A glutamate sits in a loop just past the end of a helix on the target, a putative restriction endonuclease domain-containing protein from Cyanobacteriota. The binder, an antibody Fv, surrounds this acidic side chain with residues from its heavy chain (HC) and light chain (LC). All structures and binding outcomes here come from computation, and none has been measured.

Target sequence: MVTSVVQETSPHPPSLEDFLSHPQENMEWVDGQIIEKIGMTLRHSKIQARLARHWGNYILSNEQGGEVYTEALCRTNKQGRRPDVAYLTPELLTQYGNANFLPQSFPLIAEIASPDDSGEELFAKAKEYLESGSQEVWLVYPESRWIIIITQERHLLLTVGETASTQTVLPNFSVAIDELLA

Starting design: VH: EVQLVESGGGLVKPGGSLRLSCAASGFTFSDAAMNWVRQAPGKGLEWVGRIHPKASGYPTDYAAPVKGRFTISRDDSKNTLYLQMNSLKSEDTAVYYCTTKLVDDDTGYLSDYWGQGTLVTVSS VL: QSVLTQPPSVSGAPGQRVTISCTGSSSNIGSGFWVYWYQQLPGTAPKLIIYGNNERPSGVPDRFSASKSGPSASLAITGLQAEDEADYYCQSVEKGDTFTKVFGTGTKVTVL

Here is the predicted structure of the unmutated complex.
């Protein structure tokens, strides 16, 4: 029998609960591993900033309140995720606005594809978010110039010349796809 | 400097129509949501309606008492907001303000801007 | 149309603290929507003094503050000054098919 003195490091990664209690900047917890979010291009960053501005301007325009986040930590049913853009409704902001992370997924999320993302990975994320409290997920594909909008009830594919409209928590918001992805 | 100037108010009989204008300057008009708010003489503020900016495709929202009678529109090429008022009632007598909220890009603070108001009187 | 309920008037001596209540319902403030506060000096258009529940625009002194609890909100003015004599309105959003704006009934602040 080998004693624990010979092994000075723990082979065990932190639990999801430990990660969420002491979150590291730009890190996610995925299936027991801490993953750095990397691969952001200038195009990805630009579209992320534009979408955050559009949603932020619209909640101001509707004067509804809530908050738009980029890269904010949330707990899904199984993971610790940092969605590219997220909207927290006024009701949830009242409940969780002072928390270090959201203990559920955000009601509205956008994930913006980077060159290294697989389509299956992004669809799997969207399902994870929808199962974890999201009402609506946008998958934004800058190279293909597609936006896919997924709710519990609808799955919409939109492309150039069309307008992408929110279906749930931002009533009447829309943005021209050409403007968002230019 | 941001300025909003309403015009088009006046005396009108019940059942009549009137069109108000709001000339805007000093900000990127096409980026801003625009609102109409009214105030009857000696009374409180009452929201009339809103038109969202170009990026949102110009949706409009109305308060229940005016829905179906009032129409908000905008012409971004002229930096002008409009309120078309039809089927006017004595209850519509008020000073009408156009107003917007803008974020200062340098500080992140929100500020509002209002015109001076234009009086609409609906009377026999 | 929905309305937020405010007292018709409040008064205080210079240097004192006054508070103005704003009572809504579950379909507006009670849903967590932001509460805005406006000051309207006699003969002028309103001016925003509080947004985002307790944020102040540039140039608004920190003696203006606000809070929110459940379906109700409150504006506090400390160090009351003669220039604070005005009408004050709260405003929030009404939940529905679309989101509409709803103002409070208004409160006249008198400086004694």

Numbering is sequential along each chain rather than by an antibody scheme, and binder residues carry the prefix HC or LC. The glutamate is target E63. At the start it forms salt bridges with HC K101 and LC K101, hydrogen-bonds to LC Q91, and lies against LC Y36 and LC V93. Each step makes its replacements on the best design so far.

Step 1 is LC V93H, in CDR-L3, where the valine rests against target E63. There is reason to expect that the replacement makes binding much weaker. The variant has no reliable bound structure, so its contacts are unknown. A histidine ring may be too large for the crowded space around the glutamate.

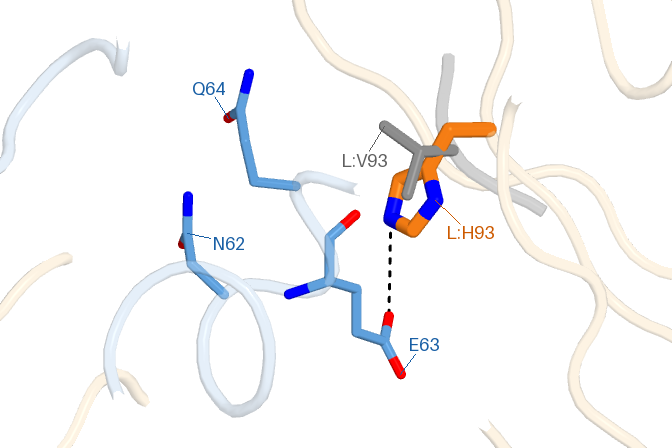
LC V93H near target N62, E63 and Q64, with the old side chain in gray, the new one in orange and target residues in blue. Throughout, dashed lines are the polar contacts of just the one model drawn; some don't hold up in repeat predictions, and the text doesn't count them.

Step 2 pairs HC S56T with HC K101G. The serine, in CDR-H2, touches target Y58, and the lysine, in CDR-H3, lies along target E63 and pairs with its charge. For this variant, the predicted strength of binding shrinks sharply. No dependable complex emerges. Glycine removes a whole side chain and may loosen the loop, but the threonine could also be responsible.

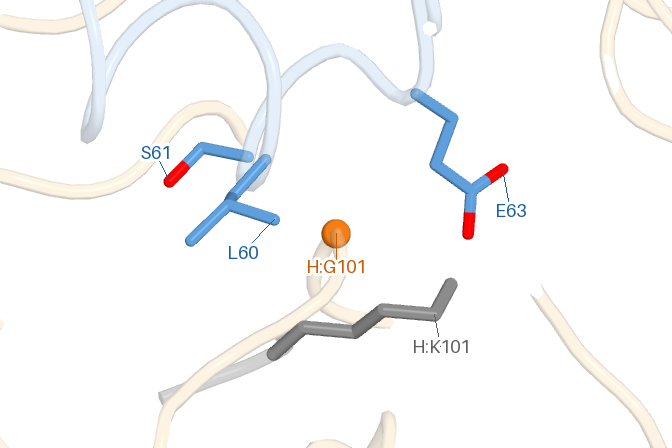
HC K101G with target L60, S61 and E63.

Step 3 combines HC H52Y and LC W34H. The CDR-H2 histidine contacts target Y58, S61 and N62, hydrogen-bonding to the latter two, while the CDR-L1 tryptophan touches target G65. The binder with both is a far stronger predicted hit and becomes the best design so far. HC Y52 and HC S56 now meet target N172, LC H34 touches target L60 as well as G65, and HC L110 reaches target S61. HC K101 loses its packing against target E63 but keeps the salt bridge. The new rings may let the Fv settle more comfortably across the site, though the gain cannot be divided between them.

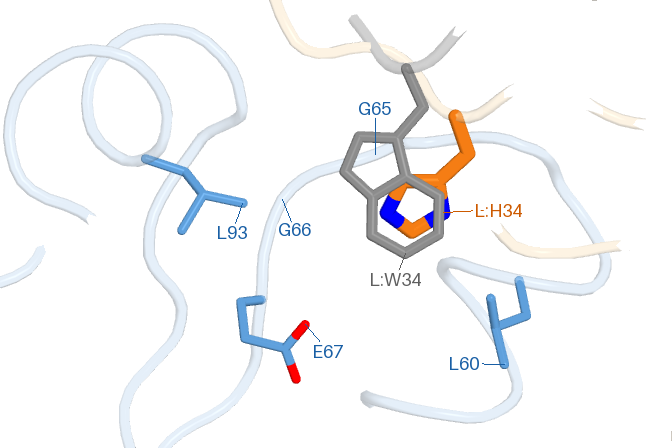
LC W34H with target L60, G65, G66, E67 and L93.

Step 4 is LC G32H, at a CDR-L1 glycine that only grazes target G66, P90 and T94. In this variant, modelled recognition of the target is much poorer. Its position on the target is uncertain. There may be no room for a ring here, or the loop may need a backbone shape that glycine adopts most easily.

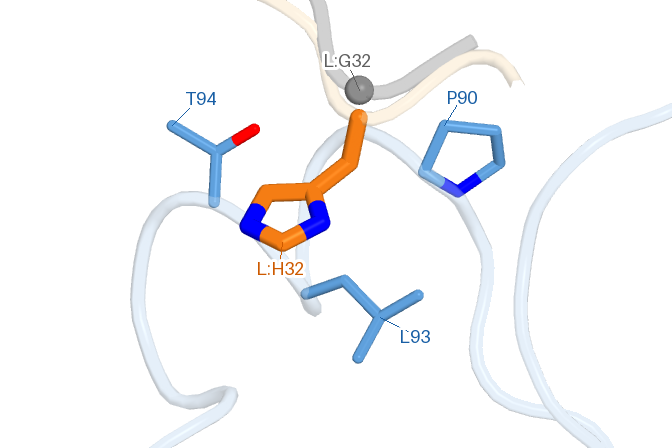
LC G32H with target P90, L93 and T94.

Step 5 makes HC L110N and LC Y36H. The CDR-H3 leucine touches target S61, and the CDR-L1 tyrosine lies against target E63 while hydrogen-bonding to the backbone of target L60. When binding is computed, the result is a large loss relative to the best design so far. No trustworthy arrangement is found. Asparagine gives up nonpolar surface and histidine lacks the tyrosine's reach, so either could be the cause.

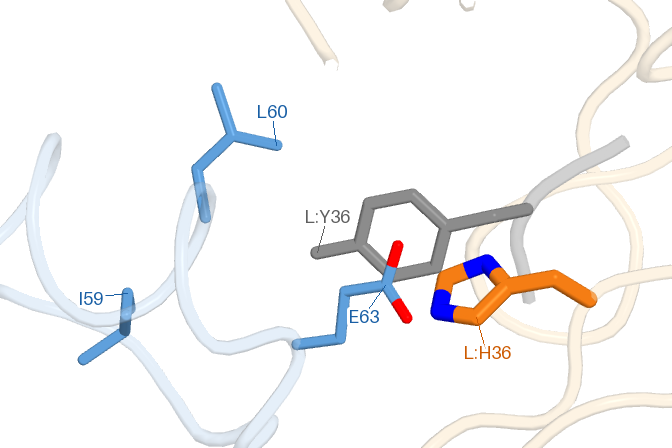
LC Y36H with target I59, L60 and E63.

Step 6 considers LC K95L, at a CDR-L3 lysine that forms a salt bridge with target E91. Relative to the best design so far, predicted affinity is greatly lowered. The model cannot place the variant with confidence. Leucine cannot pair with a carboxylate, which suggests that target E91 needs a positive partner.

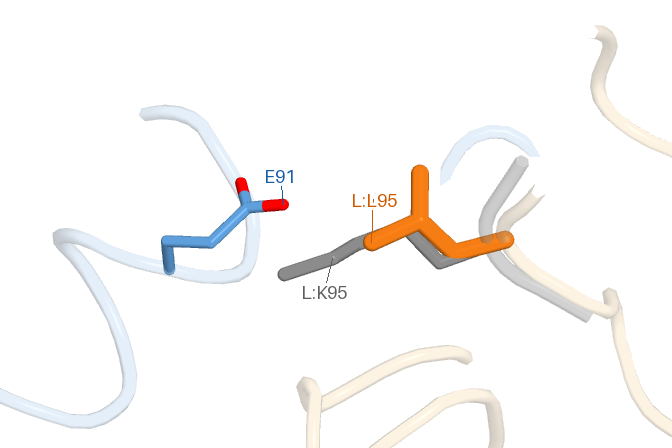
LC K95L and target E91, with the variant laid onto the earlier design's pose.

Step 7 brings together HC Y52H and HC A55Y in CDR-H2. The tyrosine rests on target N172, and the alanine lightly brushes target T163, S165 and S174. There is reason to expect that the pair makes binding much weaker. The bound structure is too uncertain to read. Returning to histidine may forfeit the contact with target N172, and the new tyrosine may be too bulky against the strands, but these effects are not separated.

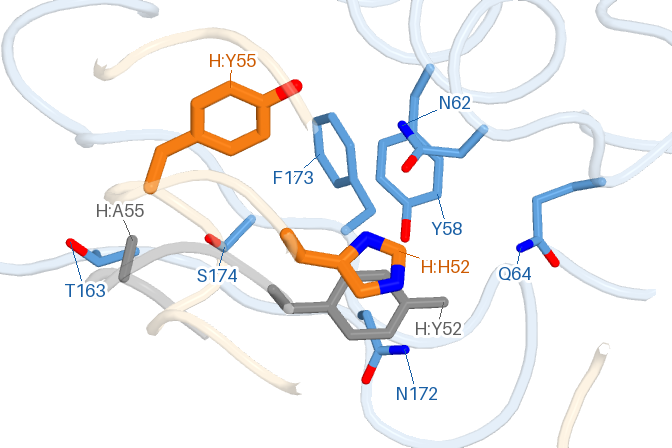
HC Y52H and HC A55Y with target Y58, N62, T163, N172 and S174.

Step 8 joins LC S31L and LC G32Y in CDR-L1. The serine skims target P90, E91 and T94, and the glycine skims target G66, P90 and T94. For this variant, the computed strength of binding falls steeply. It yields no credible complex. As in step 4, a ring replaces the glycine, which fits a need for a small residue there, although the leucine may contribute.

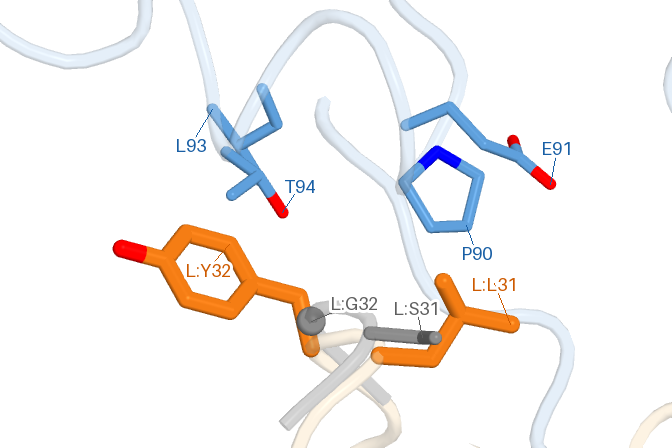
LC G32Y and LC S31L with target P90, E91, L93 and T94.

Step 9 is HC K101M, where the lysine touches target S61 and forms a salt bridge with target E63. The binder with methionine is predicted to be a comparable hit, and the lysine stays. Methionine lies against both target residues without any charge pairing. A long side chain may therefore matter more here than a positive charge, a reading consistent with the glycine variant of step 2.

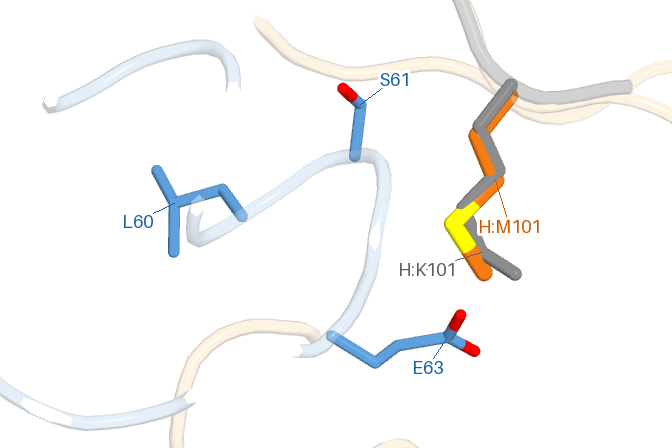
HC K101M with target L60, S61 and E63.

Step 10 makes LC H34N and LC Y36D. The histidine contacts target L60 and G65, while the tyrosine touches target E63 and hydrogen-bonds to the target L60 backbone. In this variant, predicted recognition of the target is far poorer. No binding mode can be trusted. Both rings give way to shorter side chains, and the aspartate may repel target E63, though neither replacement is tested alone.

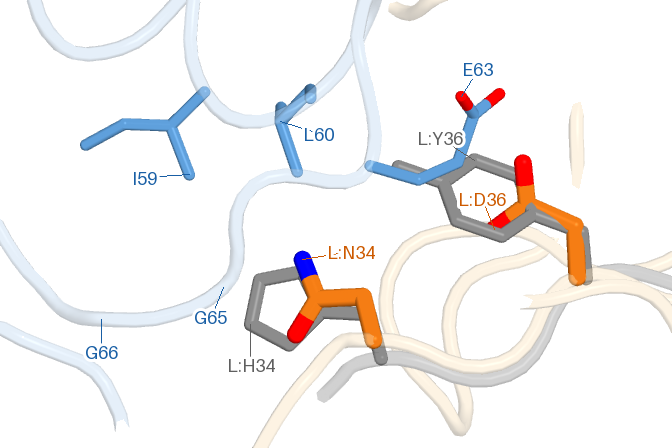
LC H34N and LC Y36D with target I59, L60, E63, G65 and G66.

Step 11 is LC N54D, at a CDR-L2 asparagine with no lasting contact to the target. Computed binding comes out about level with the best design so far, and the replacement is not kept. The aspartate also stays clear of the target, which probably explains why its charge is tolerated.

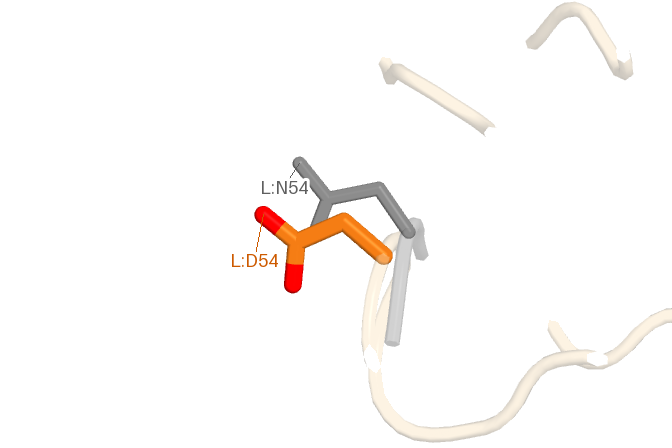
LC N54D, with no target residue close enough to be drawn.

Step 12 considers LC F33R, at a CDR-L1 phenylalanine lying against target Q64 and P90. Predicted affinity is raised, and this becomes the best design so far. Arginine keeps the contact with target P90, hydrogen-bonds to the target Q64 backbone and forms a salt bridge with target E91. HC K101 again lies against target E63. In exchange, LC K95 loses its bridge to target E91, LC Y36 its backbone hydrogen bond, and LC V93 its contact with target E63. Arginine probably suits this spot because its stem covers the proline while its tip serves the glutamate.

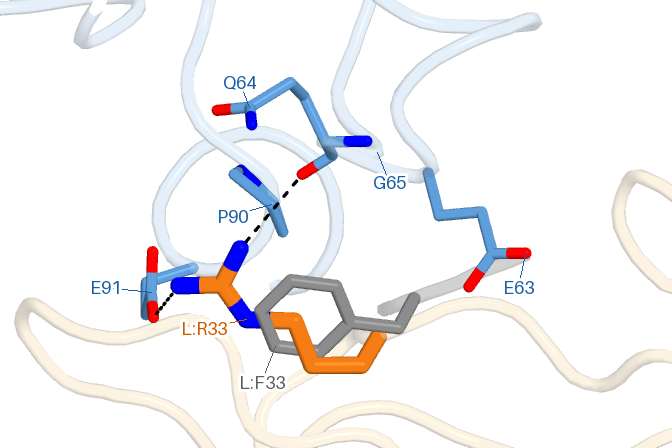
LC F33R with target E63, Q64, G65, P90 and E91.

Step 13 pairs HC S56N with HC L110G. The serine touches target N172 and hydrogen-bonds to its backbone, and the leucine rests on target L60 and S61. There is reason to expect that these replacements make binding much weaker. The variant finds no convincing placement. Asparagine may not fit where the small hydroxyl does, and glycine strips nonpolar cover from the target helix; either might account for the loss.

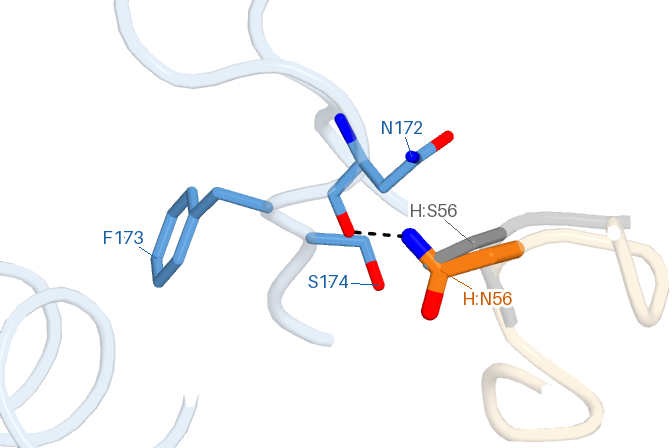
HC S56N with target N172, F173 and S174.

Step 14 is HC A55L, at the alanine that just reaches target T163, S165 and S174. For this variant, the predicted strength of binding grows, and it is carried forward. Leucine settles against target T163 and V175, and a backbone hydrogen bond forms with target S174. It seems to fill space over the strands that alanine leaves open. The tyrosine of step 7 may be the wrong shape for that space, but it comes with a second replacement.

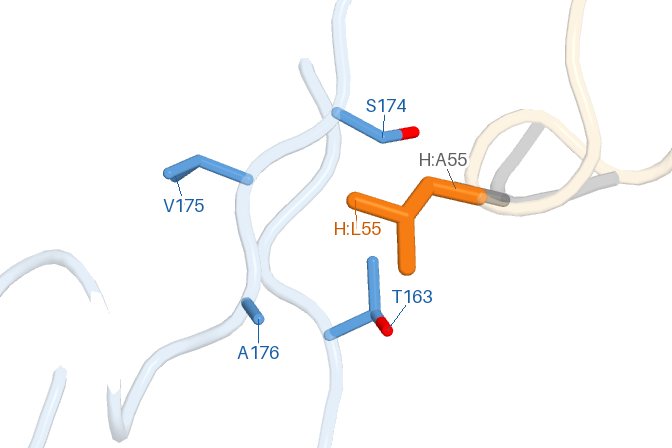
HC A55L with target T163, S174, V175 and A176.

Step 15 is HC P59L, at a CDR-H2 proline resting on target N172. The binder with leucine is a far weaker predicted hit. The new side chain hardly reaches target N172, and HC L55 loses its contact with target V175. The rigid proline probably holds the loop in a shape that serves both positions.

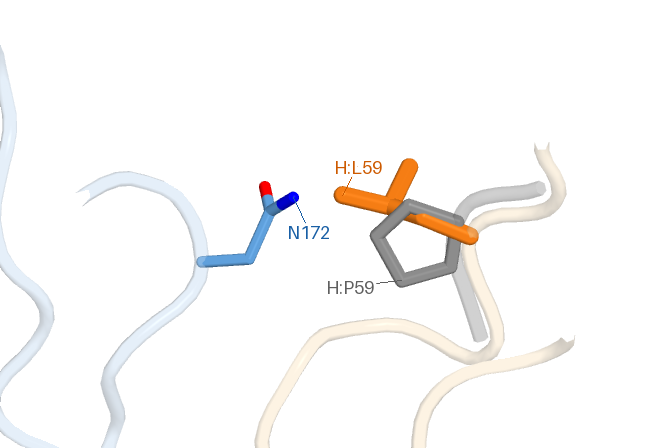
HC P59L with target N172.

Step 16 combines HC Y52H and HC L102R. The tyrosine lies against target N172, while the CDR-H3 leucine has no persistent target contact. In this variant, modelled recognition of the target is much poorer. The Fv shifts: HC H52 hydrogen-bonds to target N62, HC A33 touches target S61, and LC R33 lies against target Q64. HC L55 moves to target H54, leaving target S174 and V175, and HC S56 loses its hydrogen bond to target N172. HC R102 makes no lasting contact. Together with step 7, this suggests that the tyrosine helps seat CDR-H2, although an indirect effect of the arginine remains possible.

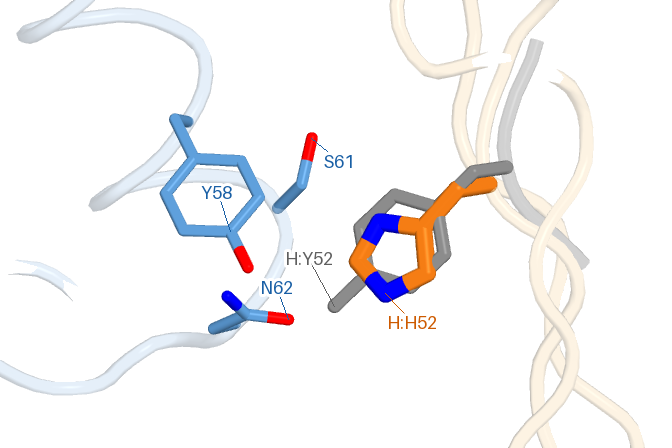
HC Y52H with target Y58, S61 and N62, with the old binder laid onto the new pose.

The best design overall is that of step 14, carrying HC H52Y, HC A55L, LC F33R and LC W34H. It is predicted to bind far better than the start, with a confidently modelled interface.

Final design: VH: EVQLVESGGGLVKPGGSLRLSCAASGFTFSDAAMNWVRQAPGKGLEWVGRIYPKLSGYPTDYAAPVKGRFTISRDDSKNTLYLQMNSLKSEDTAVYYCTTKLVDDDTGYLSDYWGQGTLVTVSS VL: QSVLTQPPSVSGAPGQRVTISCTGSSSNIGSGRHVYWYQQLPGTAPKLIIYGNNERPSGVPDRFSASKSGPSASLAITGLQAEDEADYYCQSVEKGDTFTKVFGTGTKVTVL

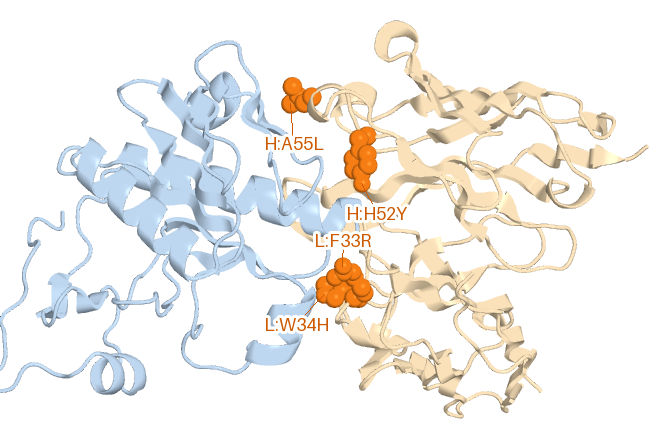
The whole final complex, with the target in pale blue, the binder in pale orange and side chains that differ from the start as orange spheres.

The predictions favor a binder that encloses target E63 with LC Y36, LC Q91 and LC K101, plus a long side chain at HC 101, either lysine or methionine. Target E91 appears to want a positive partner, best supplied here by LC R33, which also covers target P90. Nonpolar and aromatic residues carry the neighboring surface: HC V103, HC L110 and LC Y51 on target L60, and LC F99 on target Q64 and P171. In CDR-H2, the favored arrangement places HC Y52, the small hydroxyl of HC S56 and the rigid HC P59 around target N172, with HC L55 on target T163 and V175.

The predictions argue against rings at LC G32 or LC V93, against replacing HC P59 with leucine, and against leaving target E91 unpaired. Less certainly, because the evidence comes from paired replacements, they also discourage shortening LC Y36, removing the nonpolar side chain of HC L110, and returning HC Y52 to histidine.